Mutating a nanobody against glucose-6-phosphate isomerase

A tryptophan in a surface loop of glucose-6-phosphate isomerase offered its broad indole ring to the nanobody studied here. Around it lay a short helix and loops rich in acidic side chains. Every structure and outcome below was computed, with effects scored from predicted interfaces and none confirmed by experiment.

Target sequence: MADSARRYGLDMAIHHQPLGFSYGEDVTGPMPEIRRLDQIRASLRDPHCDGPQEVYAIAMDVARMQDRETLQKRMLLFGVVTYAAGRLGEEPIRSQGHVHRISQHSGWSPPELYEIWQGSAIIYMQEYVEDDPGRCFAVIAGPGEKVLVPPGWGHATISANPEVPLTFGAWCDREYGFEYEAVRAHKGLAWYPLLQDKHVVWQHNPRYVPGRLQAVTPREYTEFGITPAPIYQQFIDDPARFQFISRPDKTAELWCNFHP

Starting nanobody: QVQLQESGGGLVQAGDSLRLSCTTSGSTFRAYSFGWFRQAPGEEREFGASINRRGRTKYADSVKGRFTISRDNAKNTVYLQMNSLKAEDTAVYYCAAAGPRFTVPEKNFRYWGQGTQVTVSS

Predicted structure:
Amino acid sequence: MADSARRYGLDMAIHHQPLGFSYGEDVTGPMPEIRRLDQIRASLRDPHCDGPQEVYAIAMDVARMQDRETLQKRMLLFGVVTYAAGRLGEEPIRSQGHVHRISQHSGWSPPELYEIWQGSAIIYMQEYVEDDPGRCFAVIAGPGEKVLVPPGWGHATISANPEVPLTFGAWCDREYGFEYEAVRAHKGLAWYPLLQDKHVVWQHNPRYVPGRLQAVTPREYTEFGITPAPIYQQFIDDPARFQFISRPDKTAELWCNFHP
Amino acid sequence: QVQLQESGGGLVQAGDSLRLSCTTSGSTFRAYSFGWFRQAPGEEREFGASINRRGRTKYADSVKGRFTISRDNAKNTVYLQMNSLKAEDTAVYYCAAAGPRFTVPEKNFRYWGQGTQVTVSS
């Protein structure tokens, strides 16, 4: 548990009381950005639910010191996120749901590549944060597995096992930004996750047009050169491998028929 | 980089119809959403219509029912069919493109054509 980040290539520790991070000698990162329950209520199925006061912690721009110049030049940023154990009323611990702000250097809403380090995750995603959400997917992932969220999709990360924390790393565009307004206007995304006997079941959000949710496991993203190795190590081995994160416009053909 | 070129503007009479075209080059047409914006003399540029990669459309209230945006992926072309034109429709019309995200705000459209003049006389 204390070694999960080191297994994935970063000398750092994840803390849960209070939520946060500490960095080894050759790794730098920010003070944690804490998401408190009251900050996310507008996106929840029950905005008045009980749950942990600190829901999740975010460290955007974690890196080995020697990697910082390369990350800046390539407009890449590595994030580490950890979720408290528990639940949000009848829902699992989860993020609010958002879409990425348009990045000025690419002109696109950038994709994001997740890697689960601890716990069990569902990466929920939908094509549009609009009344008709388009295609909706729940990608179920465990430690070592990777999930790619394509450009422009609304998404949320869900802890599928309330008994343990969820921790993950992600490759992001350095000009990252999160837009929540459309999600909050719909009081969430098109599907609410609910905990039933420690399993996640799905309830349609009636503020969206009725539709279908597909539950899948992670596929291989070989068209982007992604391998089973830890994604931070893959950057170390070939920094150009993740250029599709910060310049998704350069791989436009691959995104045309992308499936989760 | 996607590159956009409008055509089809001109001088017409009130009540007439006109079809604008916007051709693209330099990138994969199917990956983009498109919009038509217009700017009358002395005014700020305003949204007219948009169409996403899957063909969903949005319209400003001022043109809804009279204008139709469409796309032809085989020809890498976006169209704006303008019917029942009014003097108030006189403007430079711009084609714009955005990445996968469906959008209305001008700030989300990163690539712009040079514009084509539409003049509607009484």
């Amino acid at each position: 548990m204390a070694d999960s980040a080191r297994r994935y290539g970063l000398d750092m520790a994840i803390h849960h009381q209070p939520l946060g991070f500490s960095y080894g000698e050759d790794v730098t990162g920010p003070m944690p950005e804490i998401r408190r329950l009251d900050q996310i209520r507008a996106s929840l199925r029950d905005p008045h639910c009980d749950g942990p006061q600190e829901v999740y912690a975010i460290a955007m721009d974690v890196a080995r010191m020697q990697d910082r110049e390369t990350l800046q030049k390539r407009m890449l940023l590595f994030g580490v996120v950890t979720y408290a154990a528990g639940r949000l009323g009848e829902e699992p611990i989860r993020s609010q749901g958002h879409v990425h702000r348009i990045s000025q250097h690419s002109g696109w809403s950038p994709p994001e590549l997740y890697e689960i380090w601890q716990g069990s995750a569902i990466i929920y995603m939908q094509e549009y944060v609009e009344d008709d959400p388009g295609r909706c997917f729940a990608v179920i992932a465990g430690p070592g597995e990777k999930v790619l969220v394509p450009p422009g999709w609304g998404h949320a990360t869900i802890s599928a096992n309330p008994e343990v924390p969820l921790t993950f790393g992600a490759w992001c565009d350095r000009e990252y930004g999160f837009e929540y307004e459309a999600v909050r206007a719909h009081k969430g995304l098109a599907w609410y996750p609910l905990l039933q006997d420690k399993h996640v079941v799905w309830q349609h959000n009636p503020r969206y047009v009725p539709g279908r949710l597909q539950a899948v496991t992670p596929r291989e993203y070989t068209e982007f050169g992604i391998t089973p190795a830890p994604i931070y190590q893959q950057f170390i081995d070939d920094p150009a491998r993740f250029q599709f994160i910060s310049r998704p416009d350069k791989t436009a053909e691959l995104w045309c028929n992308f499936h989760p | 980089q996607v590159q956009l070129q409008e055509s089809g503007g001109g001088l017409v009479q009130a009540g007439d119809s006109l079809r604008l075209s916007c051709t693209t080059s330099g990138s994969t047409f199917r990956a983009y959403s498109f919009g038509w914006f217009r700017q009358a003399p002395g005014e700020e540029r305003e949204f007219g219509a948009s169409i996403n990669r899957r063909g969903r459309t949005k319209y400003a209230d001022s043109v809804k029912g009279r204008f139709t945006i469409s796309r032809d992926n085989a020809k890498n072309t976006v169209y704006l069919q303008m019917n029942s034109l009014k003097a108030e429709d006189t403007a430079v019309y711009y084609c714009a493109a955005a990445g996968p995200r469906f959008t209305v705000p001008e700030k989300n459209f990163r690539y712009w054509g040079q514009g084509t003049q539409v003049t509607v006389s009484s």

Numbering runs sequentially along each chain, without an antibody scheme. Initially, the nanobody's CDR1 loop met that tryptophan, the target's Trp108, and the helix. CDR2 faced the target's Glu127 to Asp132, while CDR3 lay along its Val99 to Ser109. A script chose the mutations, all in the nanobody, and each mutant was compared with the template, the best design so far.

The first mutant had methionine in place of Pro100, lysine in place of Pro105 and aspartate in place of Asn108, and predicted affinity increased. Met100 kept proline's contacts with the target's Trp108 and Pro151 and also reached Trp255 and Cys256, as suits a long, flexible, nonpolar side chain. Lys105 formed a salt bridge with the target's Glu181. These gains plausibly outweighed placing Asp108 near the target's like-charged Glu179. This mutant became the template.

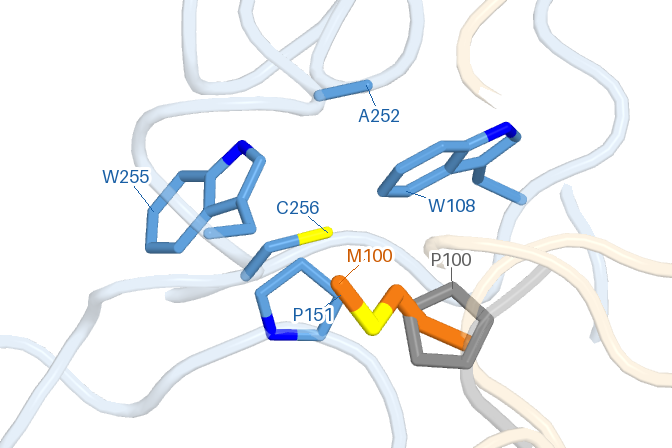
Methionine in place of Pro100 near the target's Trp108 and Trp255, with the old side chain gray, the new orange and target residues blue. Each close-up shows one of several predicted models, with close polar atoms joined by dashes; only those that persist from model to model count as bonds in the text.

With isoleucine in place of both Arg30 and Asn52, and valine in place of Met100, computed binding went down sharply. Ile30 could not reproduce arginine's salt bridge to the target's Glu253, nor Ile52 the hydrogen bond to its Tyr128. The shorter Val100 touched only the target's Trp108. Both polar pairing and reach had been lost.

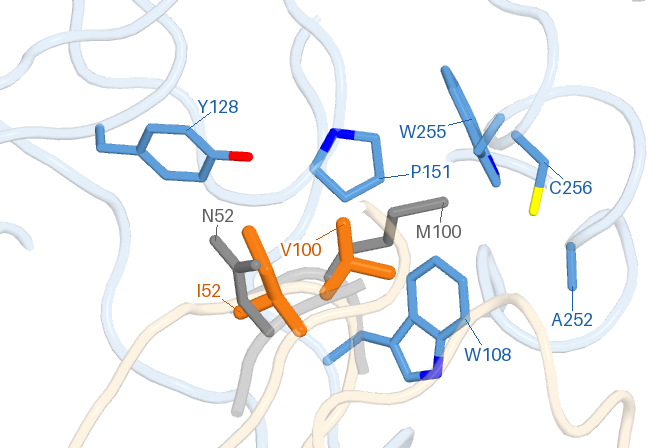
Valine in place of Met100 and isoleucine in place of Asn52, with the target's Trp108 and Tyr128.

Histidine in place of Thr28, arginine in place of Ala31 and aspartate in place of Arg54 made the modelled interaction much weaker. No reliable pose emerged, so the new contacts were unknown. Arginine may have been too large for alanine's spot against the target's Trp108, and aspartate would be expected to repel its Glu127, formerly Arg54's partner.

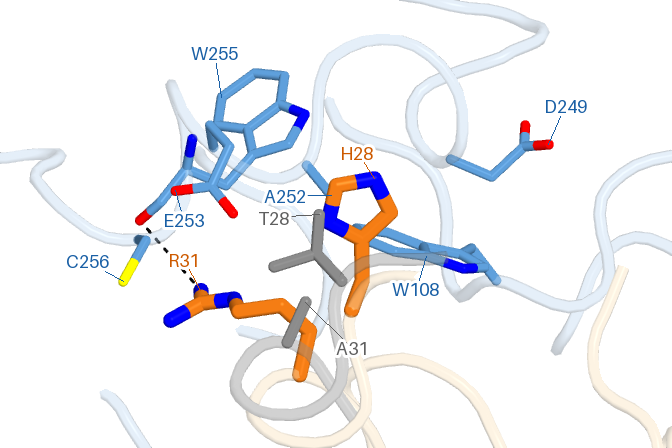
Arginine in place of Ala31 and histidine in place of Thr28, with the target's Trp108 and Glu253.

Proline in place of Arg53, valine in place of Ala98, tyrosine in place of Arg101 and histidine in place of Arg110 were together computed to be favorable. Val98 gained contact with the target's Ile102. Tyr101 still lay against the target's Val99 and Ile102, giving up a salt bridge to Glu179 but offering a ring suited to those nonpolar neighbors. His110 preserved the hydrogen bond to the target's Gln104 backbone, and Pro53 made no lasting contact. All four entered the template.

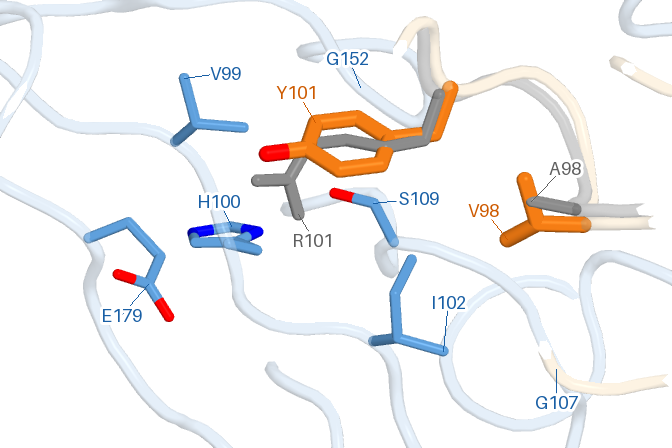
Tyrosine in place of Arg101 and valine in place of Ala98, with the target's Val99 and Ile102.

A mutant with leucine in place of Arg30, phenylalanine in place of Tyr32, tyrosine in place of Gly99 and glycine in place of Asp108 was far inferior by the score. Gly99 had shared a backbone hydrogen bond with the target's Gly107. Tyr99 instead pressed against the target's Trp108, Pro151 and Trp255, and the pose shifted, with positions 30 and 32 disengaging. The added bulk may have displaced CDR1.

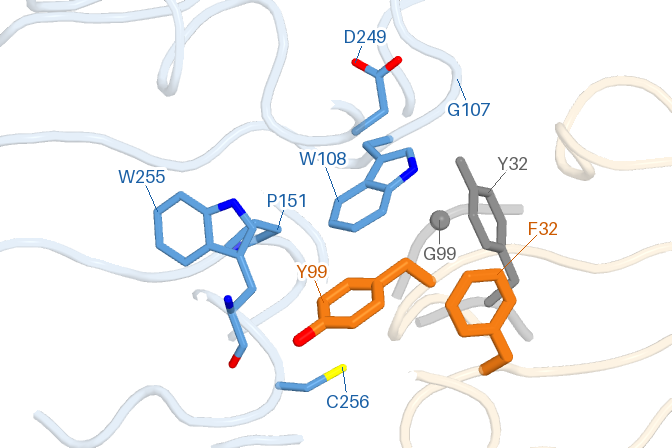
Tyrosine in place of Gly99 and phenylalanine in place of Tyr32, with the target's Gly107 and Trp108.

Predicted affinity decreased greatly with isoleucine in place of Arg30, proline in place of Tyr32 and serine in place of Asp108. The model could not place this mutant with confidence. The mutations removed the charge that had paired with the target's Glu253 and the ring that had rested on its Trp108, and proline may also have distorted CDR1.

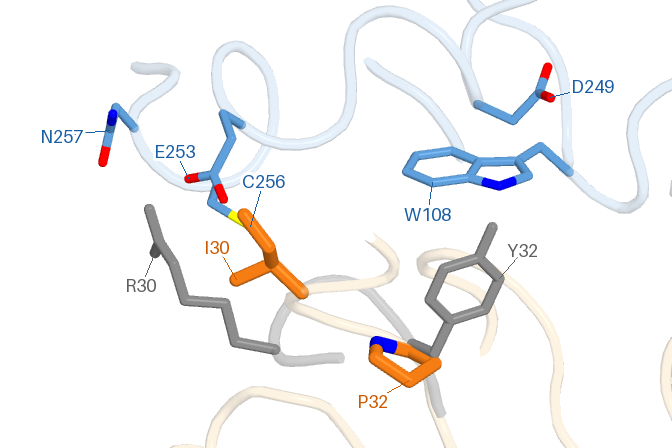
Isoleucine in place of Arg30 and proline in place of Tyr32, overlaid on the template's pose near the target's Trp108 and Glu253.

Next came asparagine in place of Arg56, phenylalanine in place of Tyr101 and serine in place of Asp108, and the modelled interaction got weaker. Phe101 retained tyrosine's contacts, and position 108 still only grazed the target. The likelier cost was Asn56, short and neutral, which lost arginine's salt bridge and backbone hydrogen bond to the target's Asp132.

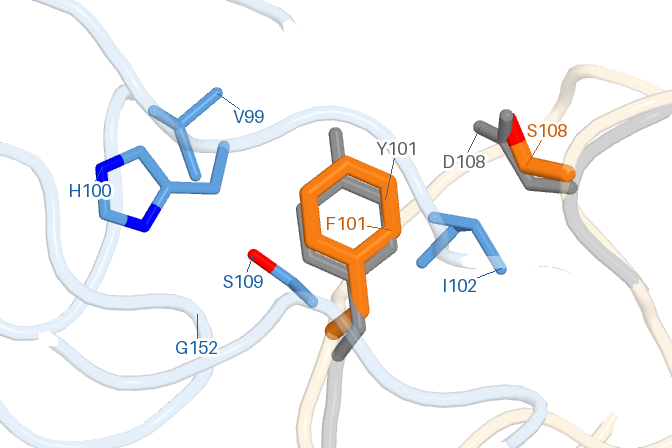
Phenylalanine in place of Tyr101 and serine in place of Asp108, with the target's Val99 and Ile102.

Tyrosine in place of Thr28, serine in place of Gly99, isoleucine in place of Met100 and glutamine in place of Tyr101 sent computed binding down steeply. Tyr28 added contact with the target's Cys256, but Ser99 lost the backbone bond to its Gly107. Ile100 left the target's Trp108 and Cys256, and Gln101 left its Val99. Changing consecutive residues probably unsettled CDR3, though Arg30's salt bridge in CDR1 vanished too.

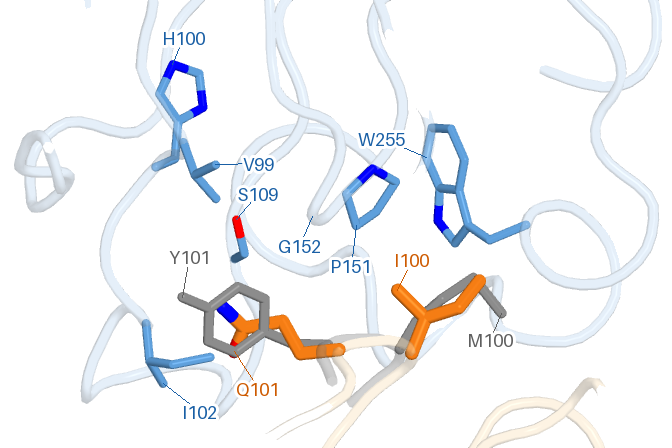
Glutamine in place of Tyr101 and isoleucine in place of Met100, with the target's Ile102 and Trp255.

Arginine in place of Lys58, phenylalanine in place of Lys105, alanine in place of Lys107 and asparagine in place of Asp108 were computed to be unfavorable. Arg58 maintained the salt bridge to the target's Glu130. Lys105 and Lys107 had paired with the target's Glu181 and Glu179, whereas their uncharged replacements found no stable partner, suggesting that this acidic patch preferred positive charge.

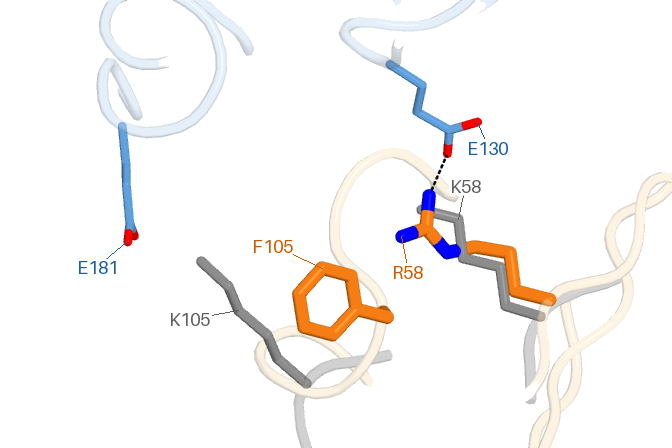
Arginine in place of Lys58 and phenylalanine in place of Lys105, with the target's Glu130 and Glu181.

With proline in place of Thr28, aspartate in place of Asn52 and arginine in place of Tyr101, predicted affinity decreased. Arg101 regained its salt bridge to the target's Glu179 but lost contact with Val99 and Ser109. Pro28 no longer touched the target's Glu253. Asp52 still bonded to the target's Tyr128, yet brought negative charge to an acidic loop. Any of these could have offset the restored bridge.

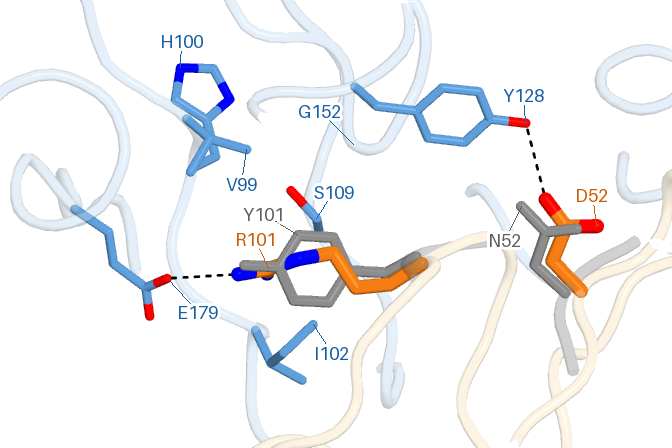
Arginine in place of Tyr101 and aspartate in place of Asn52, with the target's Tyr128 and Glu179.

A mutant with tyrosine in place of Phe34, leucine in place of Phe102 and serine in place of Val104 was superior by the score. Leu102 stayed against the target's Tyr128 but dropped phenylalanine's contact with Glu130. Positions 34 and 104 had no persistent target contact before or after, so the contacts did not explain the gain. This mutant became the template.

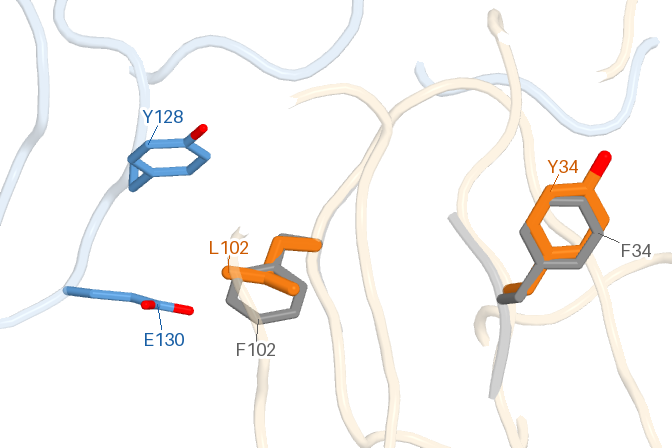
Leucine in place of Phe102 and tyrosine in place of Phe34, with the target's Tyr128 and Glu130.

Leucine in place of Arg30, glutamate in place of Met100 and tyrosine in place of Lys107 left the modelled interaction much weaker. Salt bridges to the target's Glu253 and Glu179 disappeared. Glu100 still reached the target's Trp108 and Trp255, but placing a carboxylate among nonpolar rings probably cost it favorable contact with water.

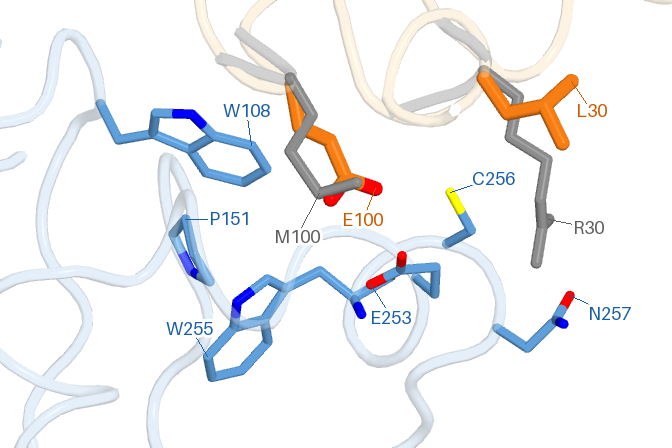
Glutamate in place of Met100 and leucine in place of Arg30, with the target's Trp108, Glu253 and Trp255.

Computed binding went down with leucine in place of Arg56, arginine in place of Lys58 and asparagine in place of Asp108. Positions 58 and 108 kept their partners. Leu56 still touched the target's Tyr128 but lost the salt bridge to Glu130 and the backbone bond to Asp132. As with asparagine earlier, the missing guanidinium group seemed the likely cause.

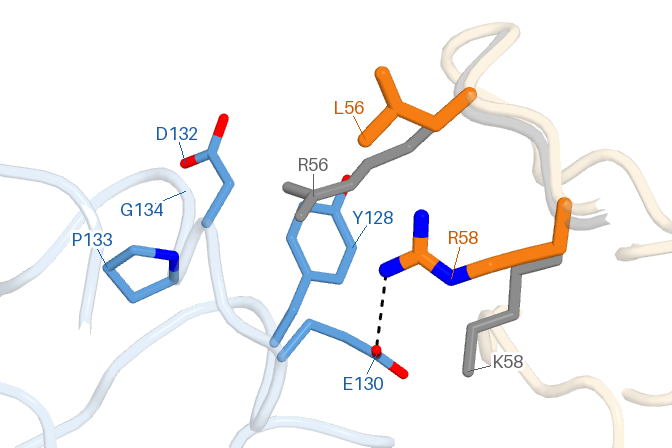
Leucine in place of Arg56 and arginine in place of Lys58, with the target's Tyr128, Glu130 and Asp132.

Leucine in place of Arg30, tryptophan in place of Met100, lysine in place of Leu102 and tyrosine in place of His110 were computed to be strongly unfavorable. Trp100 added the target's Pro151 to methionine's contacts, Lys102 traded its Tyr128 for a salt bridge with Glu130, and Tyr110 matched histidine. The new contacts did not compensate, perhaps because Leu30 again left the target's Glu253 without its partner.

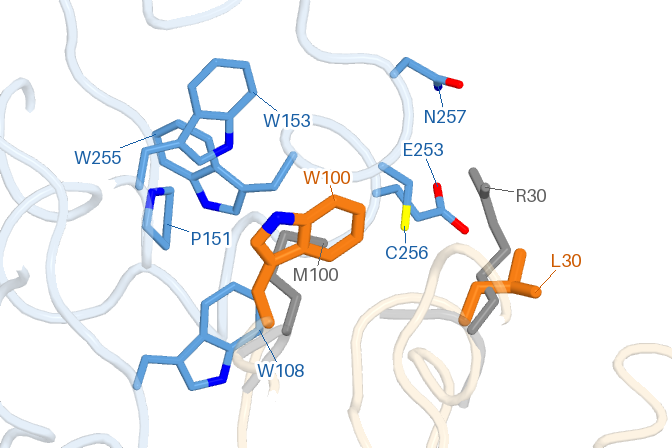
Tryptophan in place of Met100 and leucine in place of Arg30, with the target's Trp108, Glu253 and Trp255.

With phenylalanine in place of Tyr32, lysine in place of Arg54 and glutamate in place of Tyr101, predicted affinity decreased sharply. Lys54 conserved the salt bridge to the target's Glu127. Phe32 rested on the target's Trp108 but, lacking a hydroxyl, lost the hydrogen bond. Glu101 lost contact with the target's Val99 and Gly152, and its charge probably suited that nonpolar spot poorly.

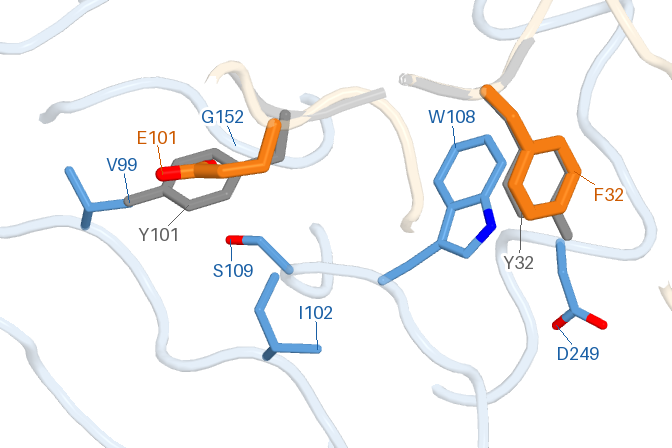
Glutamate in place of Tyr101 and phenylalanine in place of Tyr32, with the target's Val99, Ile102 and Trp108.

Isoleucine in place of Ala31, tryptophan in place of Tyr32 and glutamate in place of Asp108 gave a mutant far inferior by the score. Ile31 additionally reached the target's Cys256, but Trp32 lost the hydrogen bond to its Trp108 and Thr28 left the helix, suggesting crowding. Glu108 approached the target's Glu179, whose salt bridge with the nanobody's Lys107 disappeared.

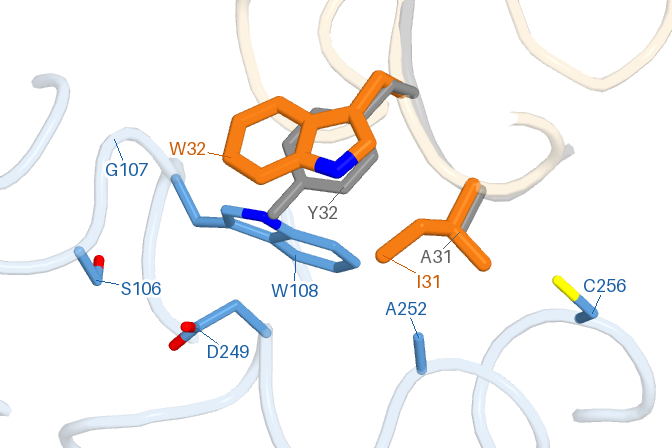
Isoleucine in place of Ala31 and tryptophan in place of Tyr32, with the target's Trp108, Ala252 and Cys256.

The best design overall was the template formed by the first, fourth and eleventh mutants. It was far superior to the start by the score, with a confidently predicted interface.

Final nanobody: QVQLQESGGGLVQAGDSLRLSCTTSGSTFRAYSYGWFRQAPGEEREFGASINPRGRTKYADSVKGRFTISRDNAKNTVYLQMNSLKAEDTAVYYCAAVGMYLTSKEKDFHYWGQGTQVTVSS

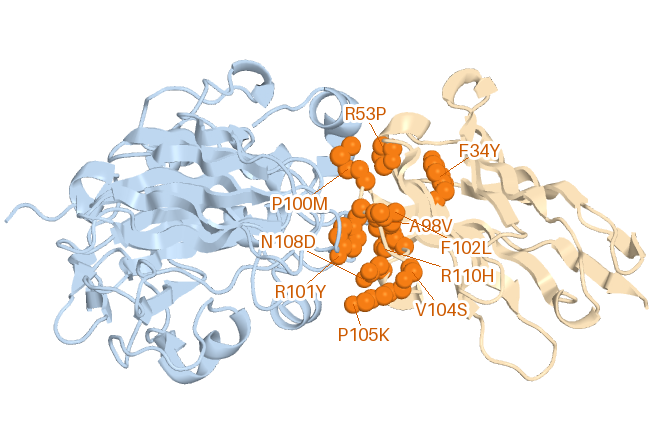
The final complex, with the target pale blue, the nanobody pale orange and side chains differing from the start as orange spheres.

Because mutations always came in groups, the preferences at single positions remained inferences. Around the target's Trp108 and helix, the predictions favored a nanobody with small residues at 31 and 99, a hydrogen-bonding tyrosine at 32 and a flexible, nonpolar methionine at 100. Against the target's Ile102 they favored Val98 and Tyr101, with His110 bonding to the target's Gln104 backbone. Asn52 and Leu102 supplied polar and nonpolar contact with the target's Tyr128.

The acidic surroundings favored positive side chains on the nanobody: Arg30 for the target's Glu253, Arg54 for its Glu127, Arg56 and Lys58 for its Glu130, and Lys105 and Lys107 for its Glu181 and Glu179. The predictions argued against removing those charges, crowding the target's Trp108, or putting carboxylates at nanobody positions 100 and 101, even when a mutant gained contacts elsewhere.